The target is a carrier domain-containing protein from Actinomadura, possibly just one domain of it. Its site is mostly helical, with nonpolar Leu41, Ile44 and Met51 among acidic Asp39, Glu42 and Glu45 and basic Arg49, Lys52, Lys57 and Arg60.

Target sequence: MLTRDQIFETLKDNLHLISEETRGKEISEDASLAEYGTDSLELIEVASRTMKQLNVKVPRTEVSKIDSIGELVTLFEKAAHKD

Starting minibinder: NSEEEFEMILDFLELVLEEMDDSKDIEKIVKRAIRFLNLFKDEIIEVRNESSESFKKLKKNLKKYLKELVKKLEKKGDNEEFIRELEEFIKLLD

A model of the two together, with the target as the first chain:
């Protein structure tokens, strides 16, 4: 079963890979993605790569609503743990 | 649920085309687009083989957006490698 920590580490790695502004920075779950300079293209890319890596499906409309990495982690956690 | 993935691909490419019109860093934007297309390469090949009405529309739109990306790169000049990579994806849809 995927844990919140596993999801967070995967999203963090993808964020560092895809968003140049996040490289070399510590990523907090609570910080706004705008604070790191992550744009809409980068966010969709991060989410899409994470979905394929973790084999978890998250609706695109839900991804576009999030403001922080913690919200994205929660979204993946809920999708991974559906009854 | 592959329709949701293809809609995401189309939405992403639409945003790429819009960003290319306003951006000073076209190389960065195109690198993102190619990276994203490679991530979904298997899904793109799946669209090629689908006969449903919704997938036929998705295939047509995807090909249209890829050709538009190529046109914008040709106008910029000196992007031959990116153009070649995009044309390979267009070929996958033929």
């Amino acid at each position: 079963m995927l844990t919140r920590d596993q999801i967070f580490e995967t999203l963090k790695d993808n964020l560092h890979l895809i968003s140049e502004e996040t490289r070399g920075k510590e990523i907090s779950e609570d910080a706004s993605l705008a604070e790191y300079g992550t744009d809409s293209l980068e966010l969709i890319e991060v989410a899409s790569r994470t979905m394929k890596q973790l084999n978890v499906k998250v609706p695109r409309t839900e991804v576009s609503k999030i403001d922080s990495i913690g919200e994205l982690v929660t979204l993946f956690e809920k999708a991974a743990h559906k009854d | 649920n592959s329709e949701e993935e293809f809609e995401m691909i189309l939405d992403f490419l639409e945003l790429v085309l819009e960003e290319m019109d306003d951006s000073k860093d076209i190389e960065k934007i195109v690198k993102r687009a190619i990276r994203f297309l490679n991530l979904f390469k298997d899904e793109i090949i799946e669209v090629r083989n689908e006969s449903s009405e919704s997938f036929k529309k998705l295939k047509k739109n995807l090909k249209k957006y890829l050709k538009e990306l190529v046109k914008k790169l040709e106008k910029k000049g000196d992007n031959e490698e990116f153009i070649r990579e995009l044309e390979e994806f267009i070929k996958l849809l033929d």

All structures and effects on binding here are predicted, not measured. Mutations are made in the binder, always on the running best, which is initially the starting design.

## Trial 1

What happens with V16L, R32H, F40L and E43W? The modelled interface deteriorates, leaving no reliable binding arrangement. The original binder residues meet target Leu41, Asp39, Glu42, Ser48 and Lys52. Removing the charges at 32 and 43 may cost salt bridges, but no mutation is tested alone.

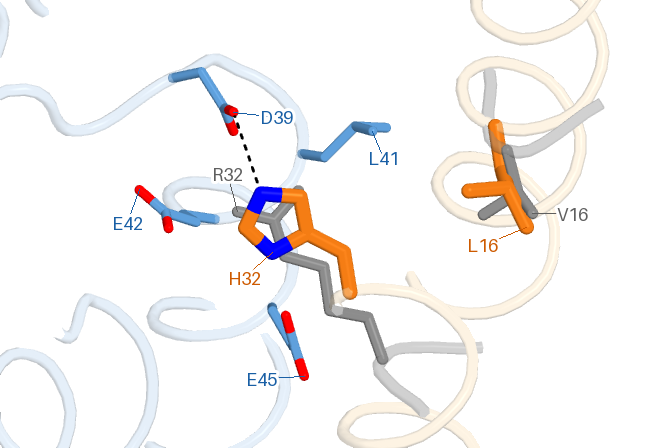
R32H and V16L near target Asp39, Leu41 and Glu42, with old side chains gray, new ones orange and target residues blue. These views use one predicted model apiece and draw its polar contacts as dashes; the text goes by what most predictions agree on, which may be fewer bonds.

## Trial 2

How do F12L and R32W fare? They come out behind in the prediction, with the binder's placement uncertain. Binder Phe12 covers target Leu41, Ile44 and Glu45, which a smaller leucine may do less well. Tryptophan also cannot reproduce binder Arg32's salt bridges.

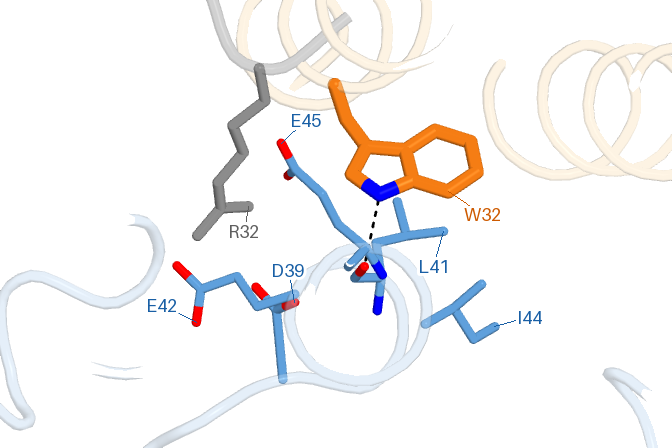
R32W near target Asp39, Leu41 and Glu42.

## Trial 3

What do E5Y and R32Y do? Predicted binding is about unchanged, and neither is kept. Binder position 5, previously without steady contact, now grazes the target. Binder Tyr32 trades salt bridges for packing against target Leu41 and Glu42 and a hydrogen bond to Glu42, suggesting that charge is not essential here.

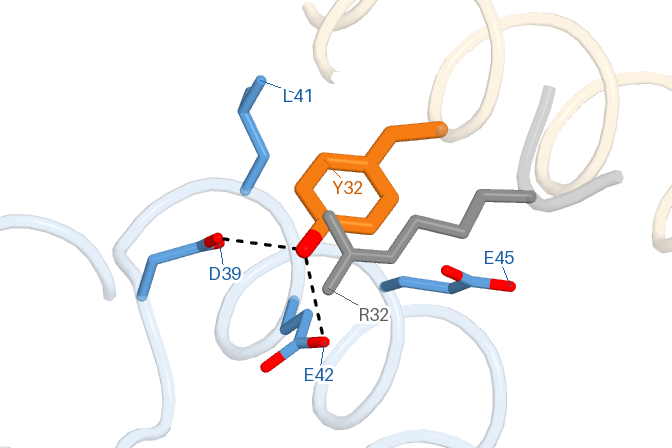
R32Y near target Asp39, Leu41 and Glu42.

## Trial 4

What follows from F12S and F36L in the first and second helices? They are expected to hurt, and no dependable complex emerges. Binder Phe12 lies against target Leu41, Ile44 and Glu45, and binder Phe36 against Glu45 and Ser48. Removing both rings probably hollows out the interface.

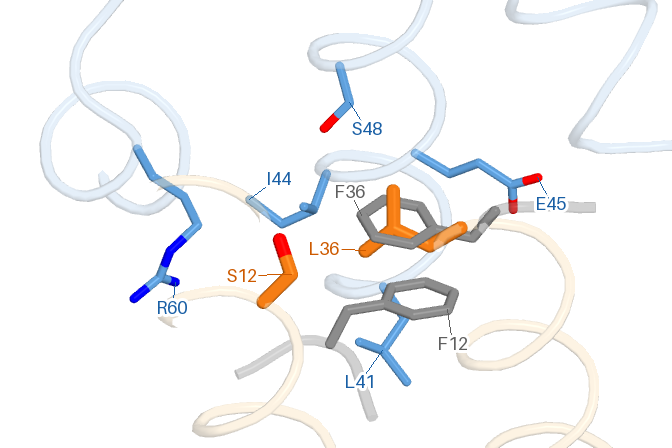
F12S and F36L near target Leu41, Ile44, Glu45 and Ser48.

## Trial 5

Do L15M and K28L make a difference? The prediction stays about level, so the running best stands. Binder Met15 reaches target Ser40 and Ile44 as well as the original partner, Leu41, while position 28 still makes no lasting contact. Touching more residues need not bring a gain.

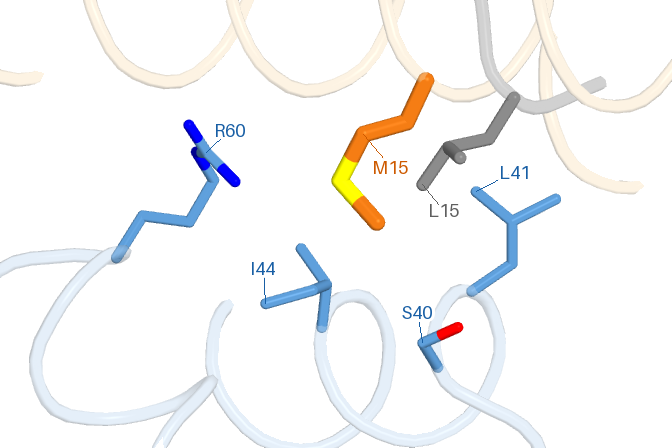
L15M near target Ser40, Leu41 and Ile44.

## Trial 6

What is the effect of F12H, E19D, F40M and E43L? The set is expected to reduce affinity, and the binder's position becomes doubtful. Polar histidine may suit target Leu41 and Ile44 poorly. However, binder Glu19's contact with target Leu41, and those of binder Phe40 and Glu43 with target Lys52, are also at stake.

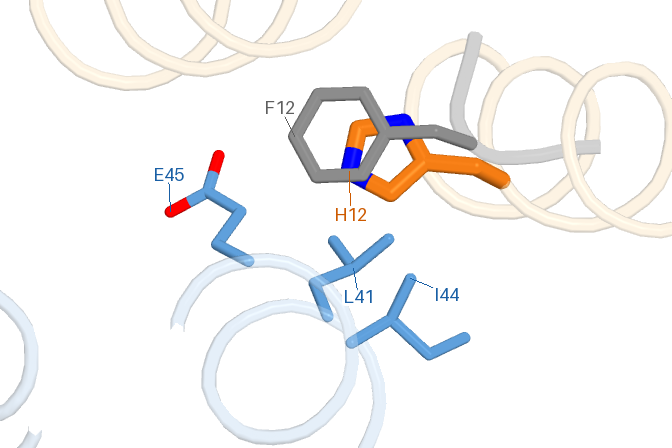
F12H near target Leu41, Ile44 and Glu45.

## Trial 7

How does the design respond to E5R and L39I? It falls behind in the prediction, without a trustworthy docking. Binder Glu5 has no steady partner, whereas Leu39 rests on target Arg49 and Lys52. Isoleucine's branch near the backbone may fit badly, or the new arginine may repel nearby target lysines.

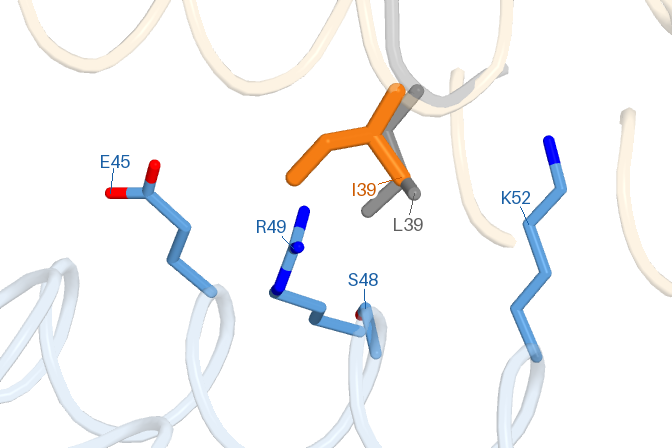
L39I near target Arg49 and Lys52.

## Trial 8

What comes of D11L and L39F? The modelled interface improves greatly, and both enter the running best. Binder position 11 gives up its salt bridge to target Arg60 but still packs there and now reaches Ile44. Binder Phe39 keeps leucine's contacts with target Arg49 and Lys52 and adds a backbone hydrogen bond with Lys52.

Arginine and lysine have long hydrocarbon stems, so better nonpolar packing plausibly explains the gain, though its division between the mutations is unknown.

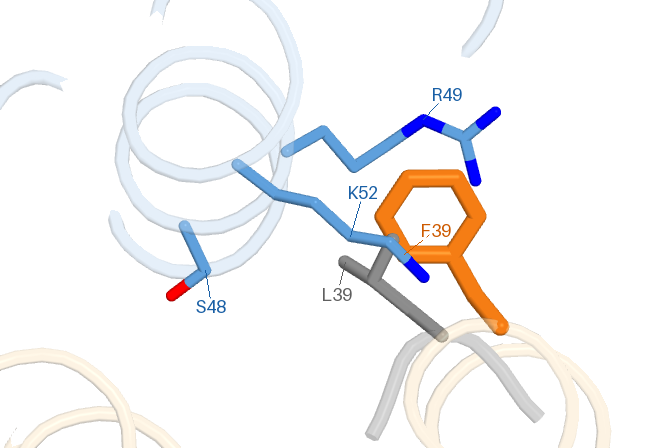
L39F near target Ser48, Arg49 and Lys52.

## Trial 9

Where do E4D, L10Y, F40K and E43L lead? The variant comes out far behind in the prediction. The shorter binder Asp4 loses hold of target Lys57 and Val58, and position 10 remains unengaged. Binder Lys40 only brushes target Ser48, and Leu43 forfeits the salt bridge to target Lys52. Losing contact at both ends of the site probably adds up.

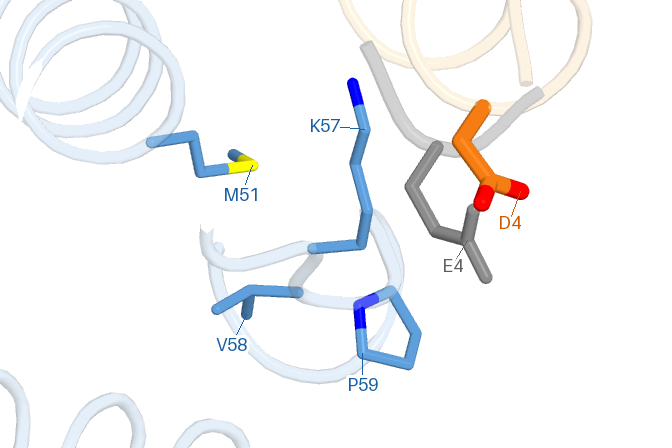
E4D near target Lys57 and Val58.

## Trial 10

What do L15V and V16A bring? They are expected to enhance affinity and are carried forward. Both binder positions still touch target Leu41, and Val15 adds Ile44. Elsewhere, binder Met8 gains target Ser48 and Met51, and binder Glu7 pairs with target Arg60. Smaller side chains may let the first helix settle more snugly.

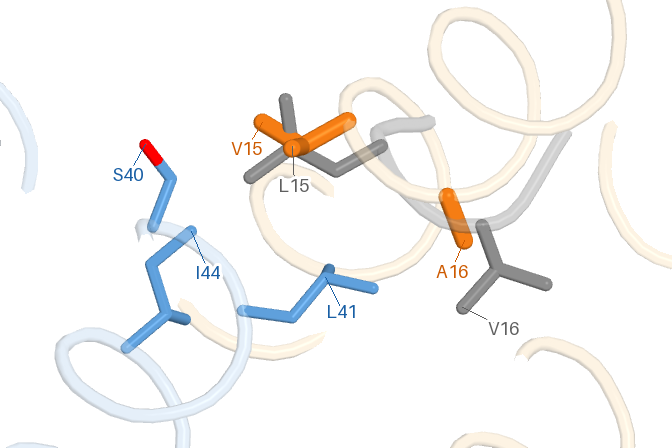
L15V and V16A near target Leu41 and Ile44.

## Trial 11

How do N1S, E7Q, D21Q and R32K perform? This set comes out ahead in the prediction and becomes the running best. Binder positions 1 and 21 have no steady contact before or after. Binder Gln7 replaces a salt bridge to target Arg60 with a hydrogen bond. Binder Lys32 retains the bridges to target Asp39 and Glu42, shifting its packing from Leu41 to Glu42. These modest shifts do not clearly explain the gain.

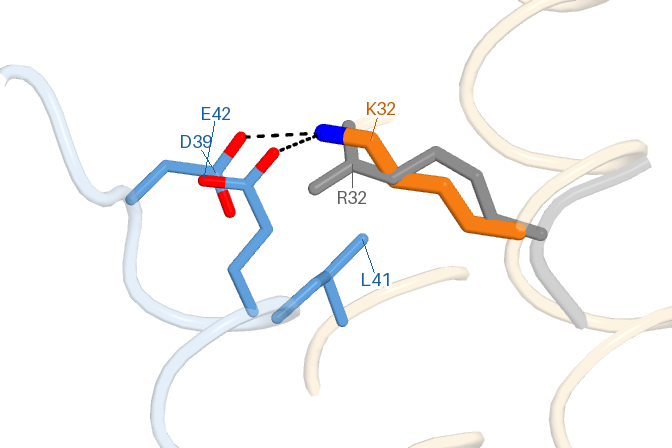
R32K near target Asp39, Leu41 and Glu42.

## Trial 12

What results from S2W, R35K, F36K and F40T? The modelled interface deteriorates sharply, and no credible complex remains. In the running best, binder Ser2 touches target Lys57, and Arg35 meets target Ile18 and Glu45. Binder Phe36 and Phe40 together cover target Glu45, Ser48 and Lys52, so exchanging their rings for polar groups is a plausible cause.

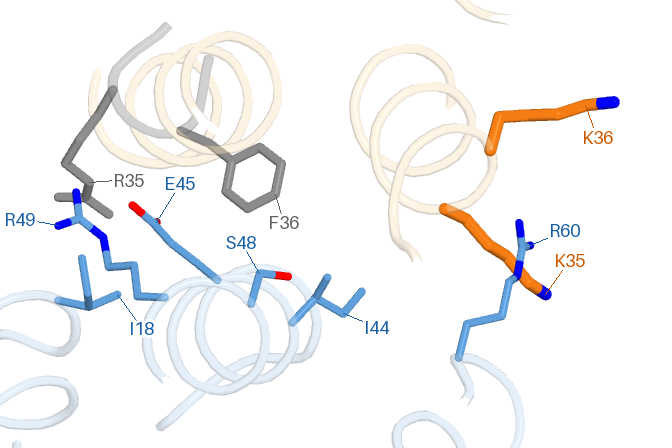
F36K and R35K, laid onto the earlier design's pose, near target Ile18, Glu45 and Ser48.

## Trial 13

What about S2D, E14Q, R35M and F36H? They are expected to hurt considerably. Binder Asp2 leaves target Lys57, while neutral Gln14 and Met35 cannot sustain the salt bridges to target Arg60 and Glu45, respectively. Binder His36 keeps target Glu45 but loses Ser48. Any of these losses could contribute.

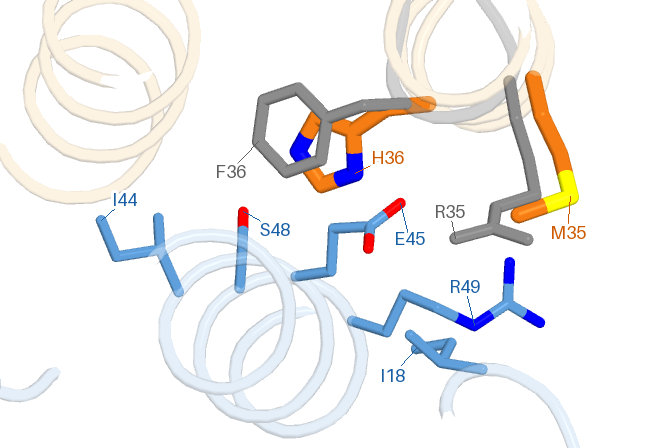
F36H and R35M near target Ile18, Glu45 and Ser48.

## Trial 14

How do A16V and F40L compare with the running best? They come out behind in the prediction. Binder Val16 touches target Leu41 as alanine does, but its bulk may explain why binder Val15 loses target Ile44. Binder Leu40 only skims target Ser48 and Lys52, apparently lacking phenylalanine's reach.

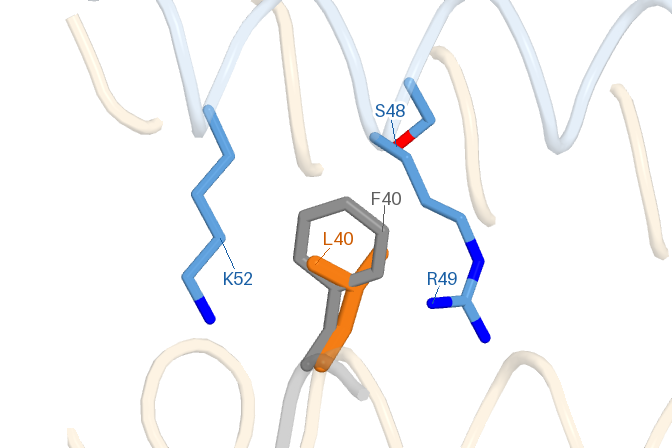
F40L near target Ser48 and Lys52.

## Trial 15

What changes with M8I and A16T? The pair is expected to reduce affinity substantially. Binder Met8 nestles among target Ile44, Ala47, Ser48, Met51, Arg60 and Val63, whereas isoleucine keeps only Ser48, Met51 and Val63, perhaps being too short and stiff. Binder Thr16, more polar than alanine, scarcely meets target Leu41.

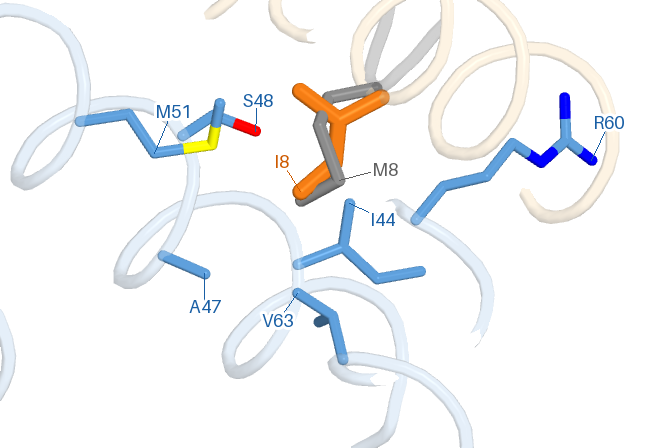
M8I near target Ile44, Ala47, Ser48, Met51, Arg60 and Val63.

## Trial 16

What happens with S2A and L11F? The modelled interface deteriorates markedly. Binder Ala2 loses target Lys57. Binder Phe11 keeps target Ile44 and Arg60 and adds Ser64, but binder Gln7 lets go of Arg60 and binder Met8 of Ile44. The ring may crowd out its neighbours.

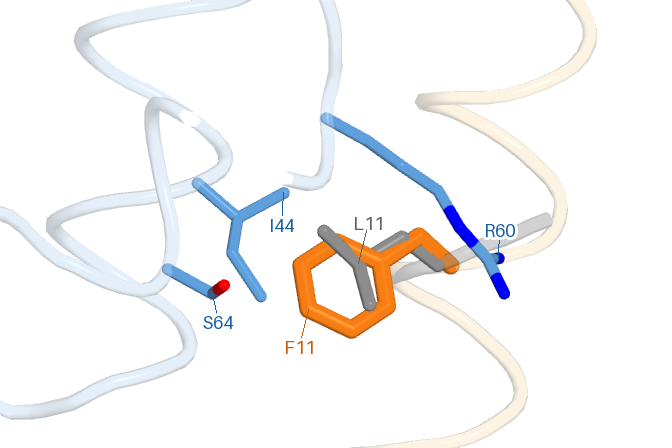
L11F near target Ile44, Arg60 and Ser64.

## Trial 17

How do Q7E and L11E fare? They finish far behind in the prediction. Binder Glu11 retains packing on target Ile44 and Arg60 and forms a salt bridge with Arg60, but binder Glu7 and Glu14 both lose that arginine. The acids may compete for one partner, and a charge probably suits Ile44 less than leucine does.

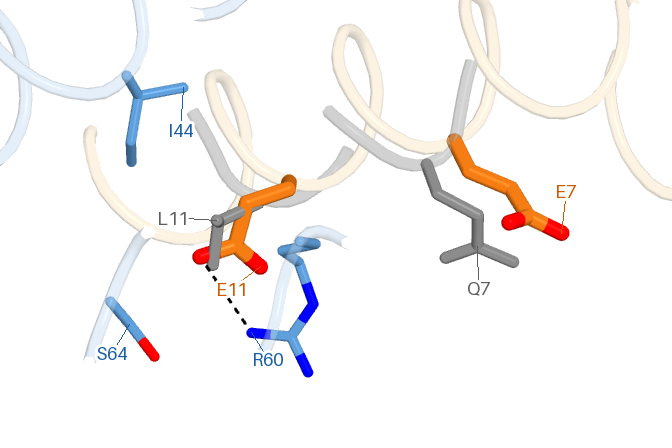
L11E and Q7E near target Ile44, Arg60 and Ser64.

## What the target wants

The overall best is the trial 11 design, carrying N1S, E7Q, D11L, L15V, V16A, D21Q, R32K and L39F. It comes out far ahead of the start in the prediction, with a confidently modelled interface.

Final sequence: SSEEEFQMILLFLEVALEEMQDSKDIEKIVKKAIRFLNFFKDEIIEVRNESSESFKKLKKNLKKYLKELVKKLEKKGDNEEFIRELEEFIKLLD

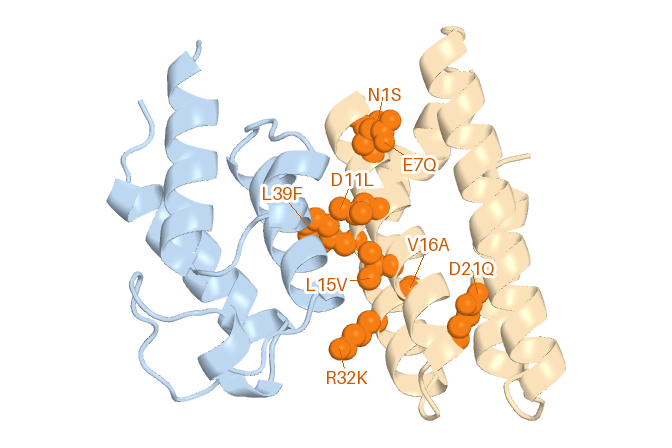
The final complex, with the target pale blue, the binder pale orange and side chains that differ from the start as orange spheres.

The predictions favor a nonpolar core on the binder's first helix: flexible Met8 between target Ile44, Met51 and Val63, Leu11 against target Ile44 and Arg60, and aromatic Phe12 with small Val15 and Ala16 around target Leu41. On the second helix, they favor phenylalanines at 36, 39 and 40, covering target Glu45, Ser48, Arg49 and Lys52.

Around this core, they favor polar partners: binder Ser2 and Glu4 by target Lys57, Gln7 and Glu14 for target Arg60, Lys32 for target Asp39 and Glu42, Arg35 for target Glu45, and Glu43 for target Lys52.

Because mutations come in groups, each preference is an inference. On that footing, the predictions argue against replacing the interface phenylalanines, shortening Met8, enlarging Ala16, placing an acid or a ring at 11, and removing the salt bridges at binder positions 14, 35 and 43.